The target was an XRE family transcriptional regulator from the Terrabacteria group, or possibly one domain of it.

Target sequence: MVGDVEVDGERLRRLRRERALSQQGLKRIAGVAQSTISELESGKRSAKLRTVRILAEALGVEPKELMKQTRARSSQASRRGTAAEG

Starting nanobody, numbered sequentially along the chain: QVQLQESGGGLVQPGGSLRLSCAASGRTSGIVQLSWFRQAPGKEREFVAVANWNSGRTFYADSVQGRFTVSRDDAKNTVYLQMNSLKPEDTAVYYCAILQRDESGEYKMYWGQGTQVTVSA

This is the structural model for those sequences.
């Protein structure tokens, strides 16, 4: 599947909020539709690799920081999923 | 930790220009972005511009595109916001903010105190 990647939506939201950007603010920087940003953050869709690169550049991070890690979370996911709603 | 010093605000007539400065001092390693935001009375803070430190790329809100320009002096860790063709709608407190990655790899946003820009006849 060319260009499609799974996005870590909670990390995307956190990185955006750390920069004090609304979803509309990130849209204006990255040129990515606000509905796409919302869907990526909520885990409703995957993204083209180009879209991930554009968002990463706008956020000042490497593209890998936006990607889901397929095996990275076996022990941490339960702690973050239960503790982290603010 | 990083400290931010804003300057350059003031009163200007419509059509005029101002240049804002935001100087970062203290712990300046790990800066990733420097941004400008503004907040008009009774309104939510809105994004104005950002400069990405590593790539050098800049991005602007639609409302200021073509009128405002970000530039950098890397040796001084200072970012400038050149504001041309100012309109009354640009009246706001302007804040600079720096996104910095600390030694643990976490990102934190640091804010200046703000500088008032007033555009009126």
């Amino acid at each position: 599947m060319v260009g499609d990647v799974e996005v870590d939506g909670e990390r995307l939201r956190r990185l955006r909020r750390e920069r004090a950007l609304s979803q509309q603010g990130l849209k204006r920087i990255a040129g990515v539709a606000q509905s796409t940003i919302s869907e990526l953050e909520s885990g409703k869709r995957s993204a083209k690799l180009r879209t991930v690169r554009i968002l990463a550049e706008a956020l000042g991070v490497e593209p890998k920081e936006l990607m889901k890690q397929t095996r990275a979370r076996s022990s941490q996911a339960s702690r973050r999923g239960t503790a982290a709603e603010g | 930790q990083v400290q931010l010093q804003e300057s350059g605000g003031g009163l200007v007539q419509p059509g005029g220009s101002l240049r804002l400065s935001c100087a970062a001092s203290g712990r300046t390693s790990g800066i990733v972005q420097l941004s400008w935001f503004r907040q008009a009375p009774g309104k939510e803070r809105e994004f104005v511009a950002v400069a990405n430190w590593n790539s050098g790329r800049t991005f602007y809100a639609d409302s200021v595109q073509g009128r405002f320009t970000v530039s950098r002096d890397d040796a001084k860790n200072t970012v400038y916001l050149q504001m041309n063709s100012l309109k009354p709608e640009d009246t706001a407190v302007y804040y600079c903010a720096i996104l910095q990655r600390d030694e643990s790899g976490e990102y934190k946003m640091y804010w200046g105190q703000g500088t008032q820009v007033t555009v009126s006849a």

All structures and effects on binding were computed, so they are presumably reasonable guesses rather than measurements.

The first trial changed the binder from V to F at position 32 in CDR1 and Y to L at position 107 in CDR3. The valine had rested on target G60, and the tyrosine on target V61. The predicted outcome for binding was a decline. No reliable pose emerged, so crowding at 32 and loss of the ring at 107 were only possible explanations.

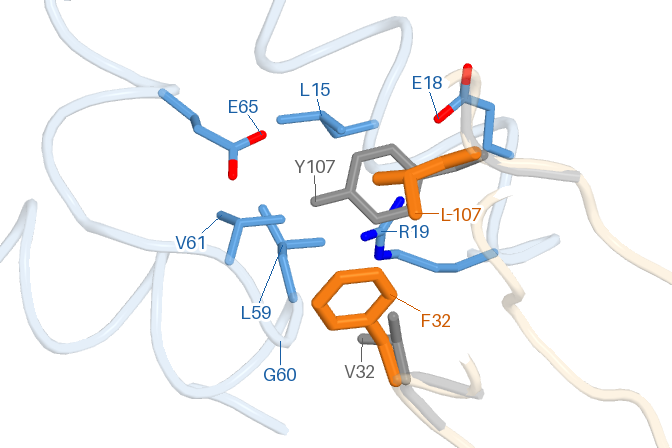
V to F at position 32 and Y to L at position 107 are overlaid on the earlier pose near target G60 and V61, with old side chains gray, new ones orange and target residues blue. Throughout, dashed lines are the polar contacts of just the one model drawn; the discussion ignores those that don't recur across predictions.

The binder was next altered by V to I at position 50 and T to I at position 58, both in CDR2, plus Y to F at position 107. Its V50 had touched target I29 and its Y107 target V61, while T58 had no steady partner. The modelled grip was thereby tightened, and this became the current lead. Binder I50 now met target L21, I58 stayed unengaged, and F107 reached target L15 as well as V61. More hydrophobic side chains plausibly suited these nonpolar neighbours, though no mutation was isolated.

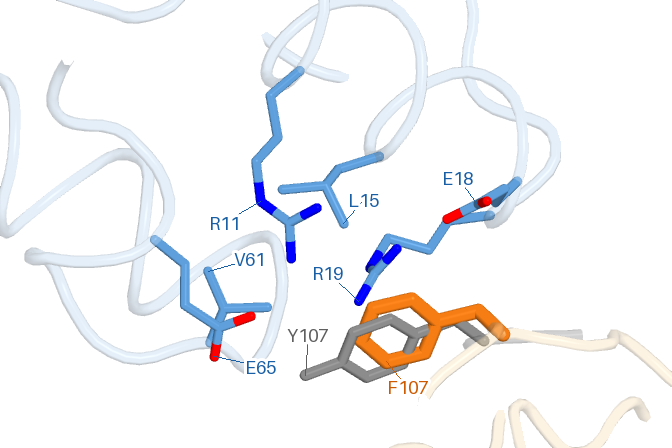
Y to F at position 107 is shown beside target L15 and V61.

The third trial combined F to L at position 107 with M to P at position 109, CDR3 sites that had contacted target L15 and V61, and target R19, respectively. The pair worsened predicted binding, and the variant could not be placed with confidence. Leucine may have covered less surface than the ring, or proline may have distorted the loop.

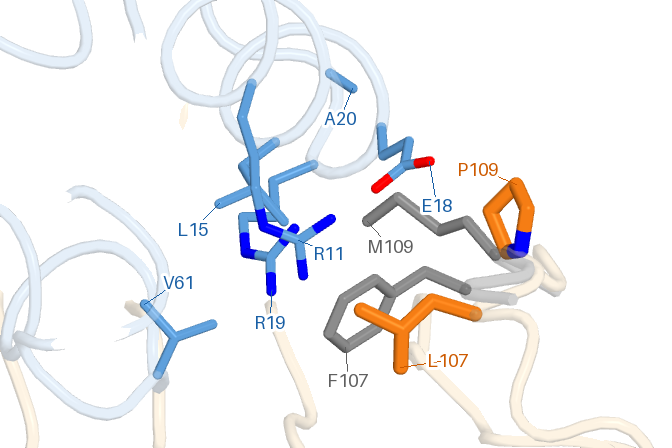
F to L at position 107 and M to P at position 109 are overlaid on the earlier pose near target L15, R19 and V61.

Then came S to P at position 55 in CDR2 and F to W at position 107. The serine had hydrogen-bonded to target E57, and the phenylalanine had lain against target L15 and V61. Relative to the current lead, this was predicted to be highly detrimental. There was no dependable pose, but proline lacks serine's hydroxyl, and tryptophan may have been too large.

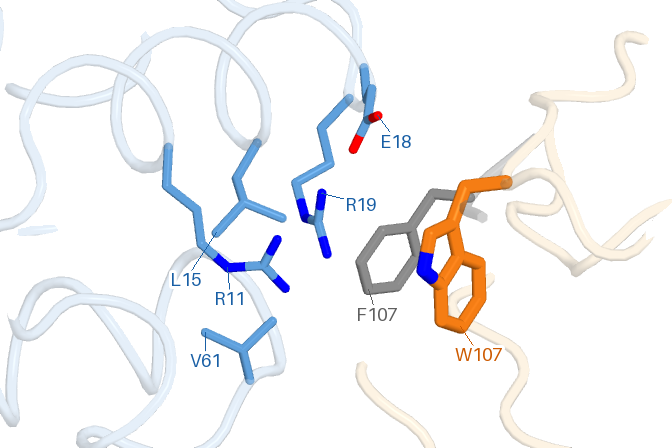
F to W at position 107 is superimposed on the earlier pose near target L15, R19 and V61.

The fifth trial made V to Y at position 32, which had touched target G60, and R to H at position 101, a CDR3 site salt-bridged to target E65. With these mutations, computed binding went down sharply. The new contacts were uncertain. Mostly neutral histidine would probably forfeit the salt bridge, and a ring at 32 may have lacked room.

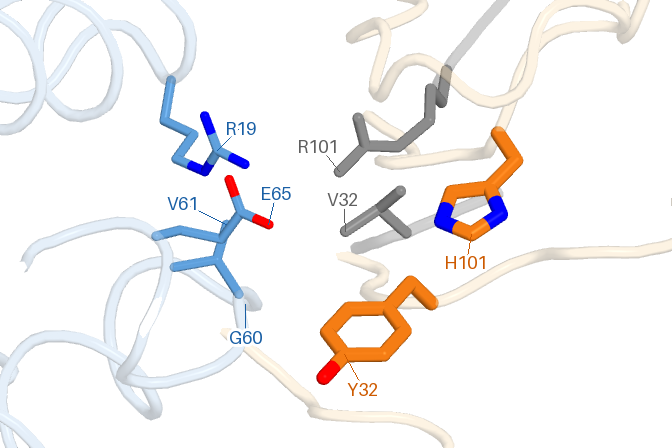
V to Y at position 32 and R to H at position 101 appear with target G60 and E65.

The sixth trial introduced Q to L at position 33 in CDR1 and F to W at position 59 in CDR2. The glutamine had hydrogen-bonded to the backbone of target A58 and touched G60; the phenylalanine had rested on target I29 and A58. Carrying both mutations, the binder was predicted to bind far better, and it became the current lead.

Its L33 nestled against target R19, A58, L59 and G60, while its W59 added target E57 to the old ring's partners. Binder F47 also gained packing with target G25, and binder N52 with target E57. Broader nonpolar contact may have outweighed the lost hydrogen bond, although the credit could not be divided.

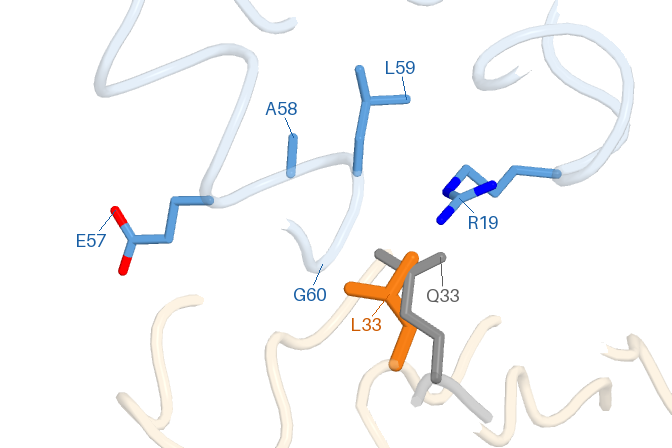
Q to L at position 33 is shown among target R19, A58, L59 and G60.

The next changes were L to N at position 33, within that cluster, and R to A at position 57 in CDR2, where arginine had leaned on target E57 and formed a salt bridge with it. The predicted outcome was a steep decline. No convincing complex formed in the prediction. Polar asparagine probably replaced leucine's packing poorly, and alanine could not pair with the glutamate.

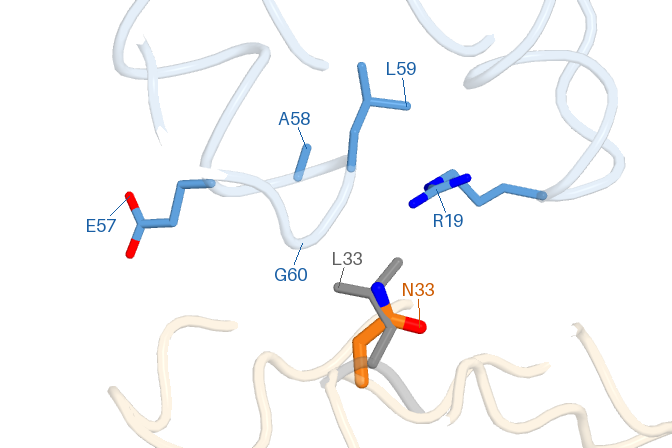
L to N at position 33 is laid onto the earlier pose near target R19, A58, L59 and G60.

In the eighth trial the binder was altered by I to W at position 50, which had touched target L21, and R to K at position 57, the salt-bridge partner of target E57. Its modelled grip was loosened. Tryptophan reached target R19, L21 and I29 and hydrogen-bonded to the A58 backbone, while binder W59 bonded to the backbone of target I29. However, lysine touched E57 without a salt bridge, binder L33 lost target A58, and framework residues F37 and F47 lost target L21. The large ring seemed to gain contacts at its neighbours' expense.

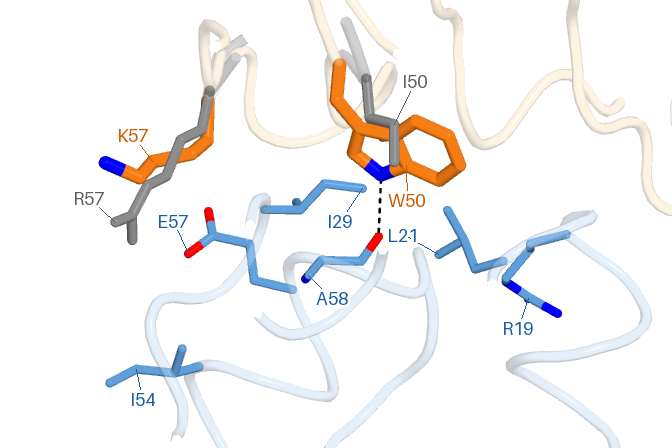
I to W at position 50 and R to K at position 57 appear with target L21, I29, E57 and A58.

The ninth trial paired I to M at position 50, next to target L21, with M to N at position 109, next to target R19. Together they greatly worsened expected binding, leaving the pose unresolved. Flexible methionine may have fitted less snugly than isoleucine, or asparagine may have been too short and polar to lie along the arginine.

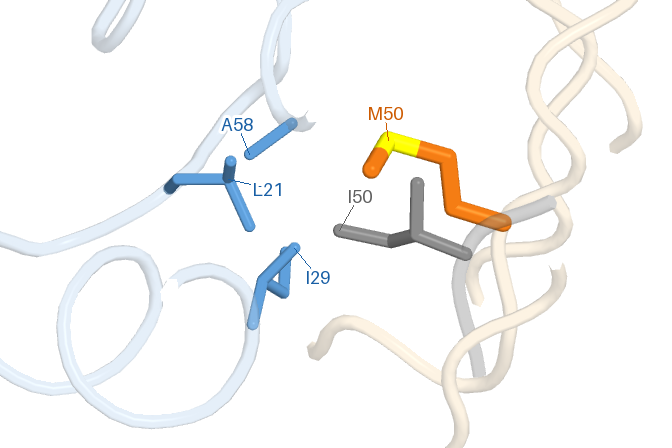
I to M at position 50 is shown with target L21, I29 and A58.

Next were V to T at position 32, which only grazed target G60, and L to Q at position 33, which contacted target R19, A58, L59 and G60. Against the current lead, the pair was predicted to be strongly detrimental. Binder T32, Q33 and W59 made hydrogen bonds to the target backbone at G60, A58 and I29, respectively. Yet glutamine packed only against G60, and binder F37, F47 and N52 each lost some packing. Added hydrogen bonds apparently did not compensate for a looser fit.

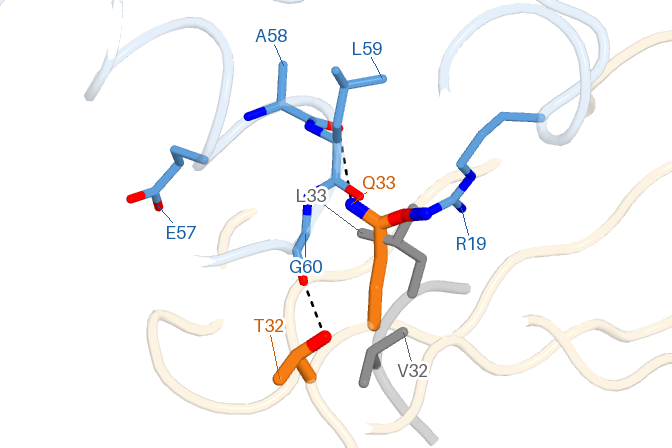
V to T at position 32 and L to Q at position 33 appear beside target A58 and G60.

The eleventh trial made R to D at position 57, which had paired with target E57, and R to M at position 101, which by then had no stable contact. With these in place, predicted binding fell a long way. No trustworthy pose resulted, but repulsion between aspartate and the target's glutamate was a plausible cause.

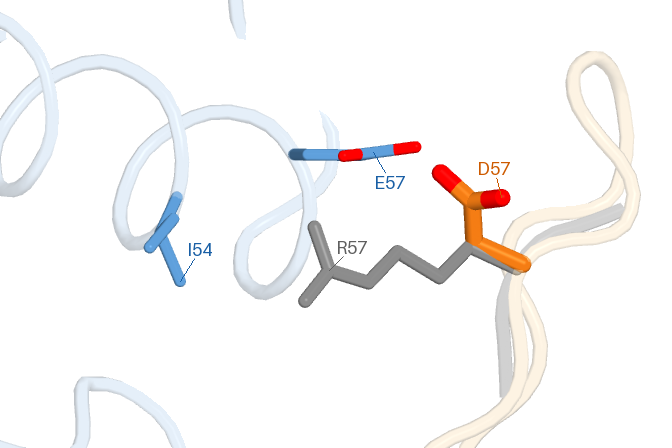
R to D at position 57 is overlaid on the earlier pose near target I54 and E57.

The twelfth trial brought S to F at position 55, the hydrogen-bond partner of target E57, and L to R at position 99, a CDR3 site against target R19. Carrying these, the binder was computed to bind far worse than the current lead. Its placement was unclear. Phenylalanine could not keep the hydrogen bond, and the new arginine may have repelled the target's.

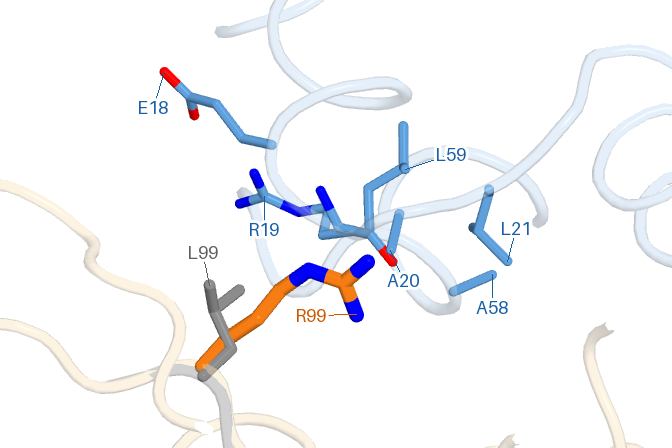
L to R at position 99 is superimposed on the earlier pose around target E18, R19 and A20.

The binder then received S to K at position 55 and R to Y at position 101. The serine had bonded to target E57, while the arginine lacked a lasting partner. The predicted outcome was a large decline. Lysine lay against E57 with neither a hydrogen bond nor a salt bridge, and tyrosine remained unengaged. This suggested that serine's short reach served better here than an opposite charge.

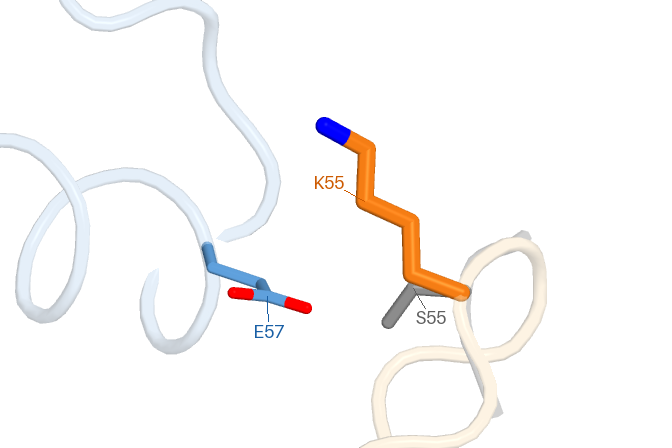
S to K at position 55 is shown beside target E57.

The fourteenth trial altered the binder by R to H at position 57 and W to F at position 59. The arginine had been salt-bridged to target E57, and the tryptophan had covered target I29, E57 and A58. The predicted grip was tightened, making this the current lead. Histidine rested on E57 without the salt bridge, and the restored phenylalanine kept tryptophan's partners while adding target I54. The smaller pair perhaps settled better against this helix.

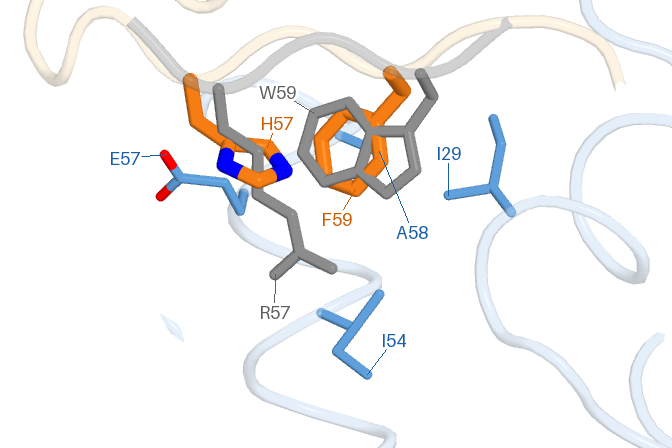
R to H at position 57 and W to F at position 59 appear with target I29, I54, E57 and A58.

In CDR3, L to G at position 99 was then combined with E to S at position 103. The leucine had touched target R19, and the glutamate had no consistent contact. The pair left computed binding about the same, and the current lead was kept. Neither new residue engaged the target. Binder F107 traded target L15 and V61 for E18, and binder L33 lost target A58. The contacts did not explain why these losses cost so little.

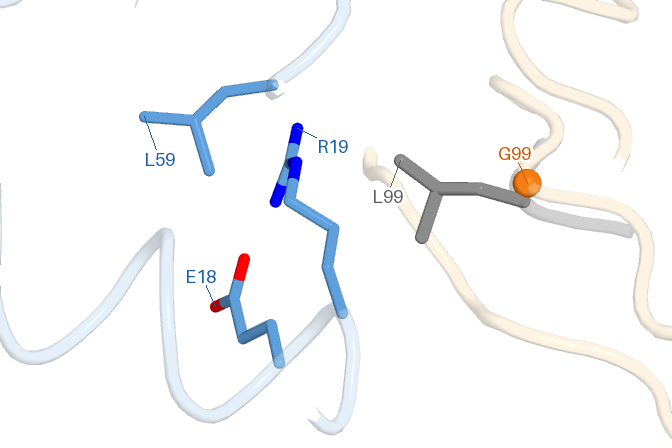
L to G at position 99 is shown near target E18, R19 and L59.

The sixteenth trial made L to Y at position 33, amid target R19, A58, L59 and G60, and N to D at position 52 in CDR2, where asparagine had touched target E57 and bonded to its backbone. This was predicted to be very harmful relative to the current lead. With no secure pose, the likely suspects were an oversized ring and a negative charge beside the glutamate.

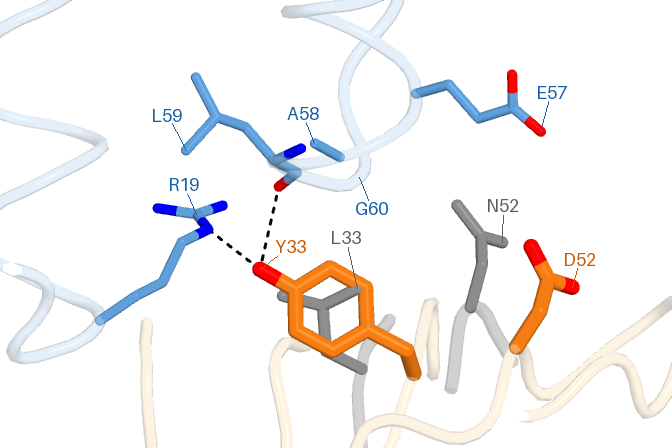
L to Y at position 33 and N to D at position 52 appear with target R19, E57, A58 and G60.

The seventeenth trial made L to A at position 33, in that same cluster, and F to S at position 107, which had contacted target L15, R19 and V61. With both mutations, modelled binding dropped steeply. Neither small residue held a steady contact, and the pose shifted: binder F37 and I50 lost target L21, and binder F47 lost target G25. Removing so much hydrophobic bulk probably unseated the wider interface.

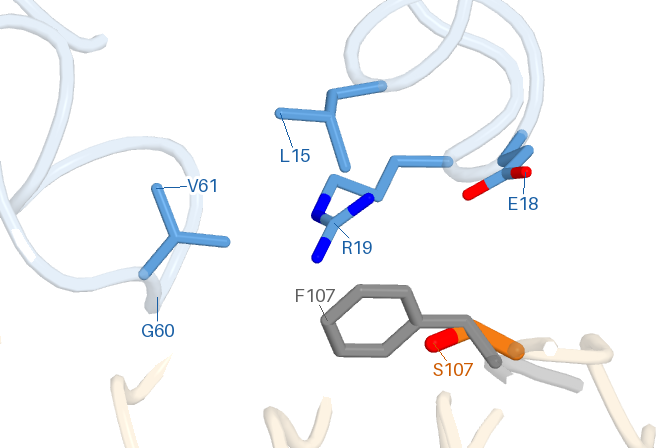
F to S at position 107 is shown near target L15, R19 and V61.

The best design overall came from the fourteenth trial and was predicted to bind far better than the start. It carried Q to L at position 33, V to I at position 50, R to H at position 57, T to I at position 58 and Y to F at position 107.

Final sequence: QVQLQESGGGLVQPGGSLRLSCAASGRTSGIVLLSWFRQAPGKEREFVAIANWNSGHIFYADSVQGRFTVSRDDAKNTVYLQMNSLKPEDTAVYYCAILQRDESGEFKMYWGQGTQVTVSA

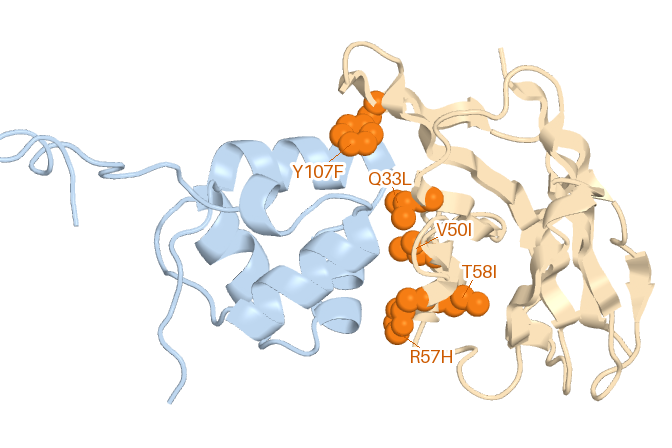
The whole final complex is shown with the target pale blue, the binder pale orange and side chains that differ from the start as orange spheres.

The predictions favored a binder with well-sized hydrophobic side chains: leucine at 33 against target R19 and A58 to G60, isoleucine at 50 on target L21, phenylalanine at 59 across target I29, I54, E57 and A58, and phenylalanine at 107 on target L15, R19 and V61. Framework F37, F47 and W111 extended this surface around target A20 and L21. Binder L99 and M109 lay against target R19, although L99 appeared dispensable.

Around target E57, they favored compact polar residues, namely binder N52, S55 and H57, with no salt bridge required. Charge pairs lay elsewhere, joining binder D62 to target R28 and, less consistently, binder R101 to target E65.

Because mutations always came in groups, the warnings remained inferences. The predictions disfavored acidic residues near target E57, arginine at binder position 99, rings at 32, tryptophan or methionine at 50, and replacements for S55 or M109. They also repeatedly went against designs that gave up L33 or F107, whether for something smaller, larger or more polar.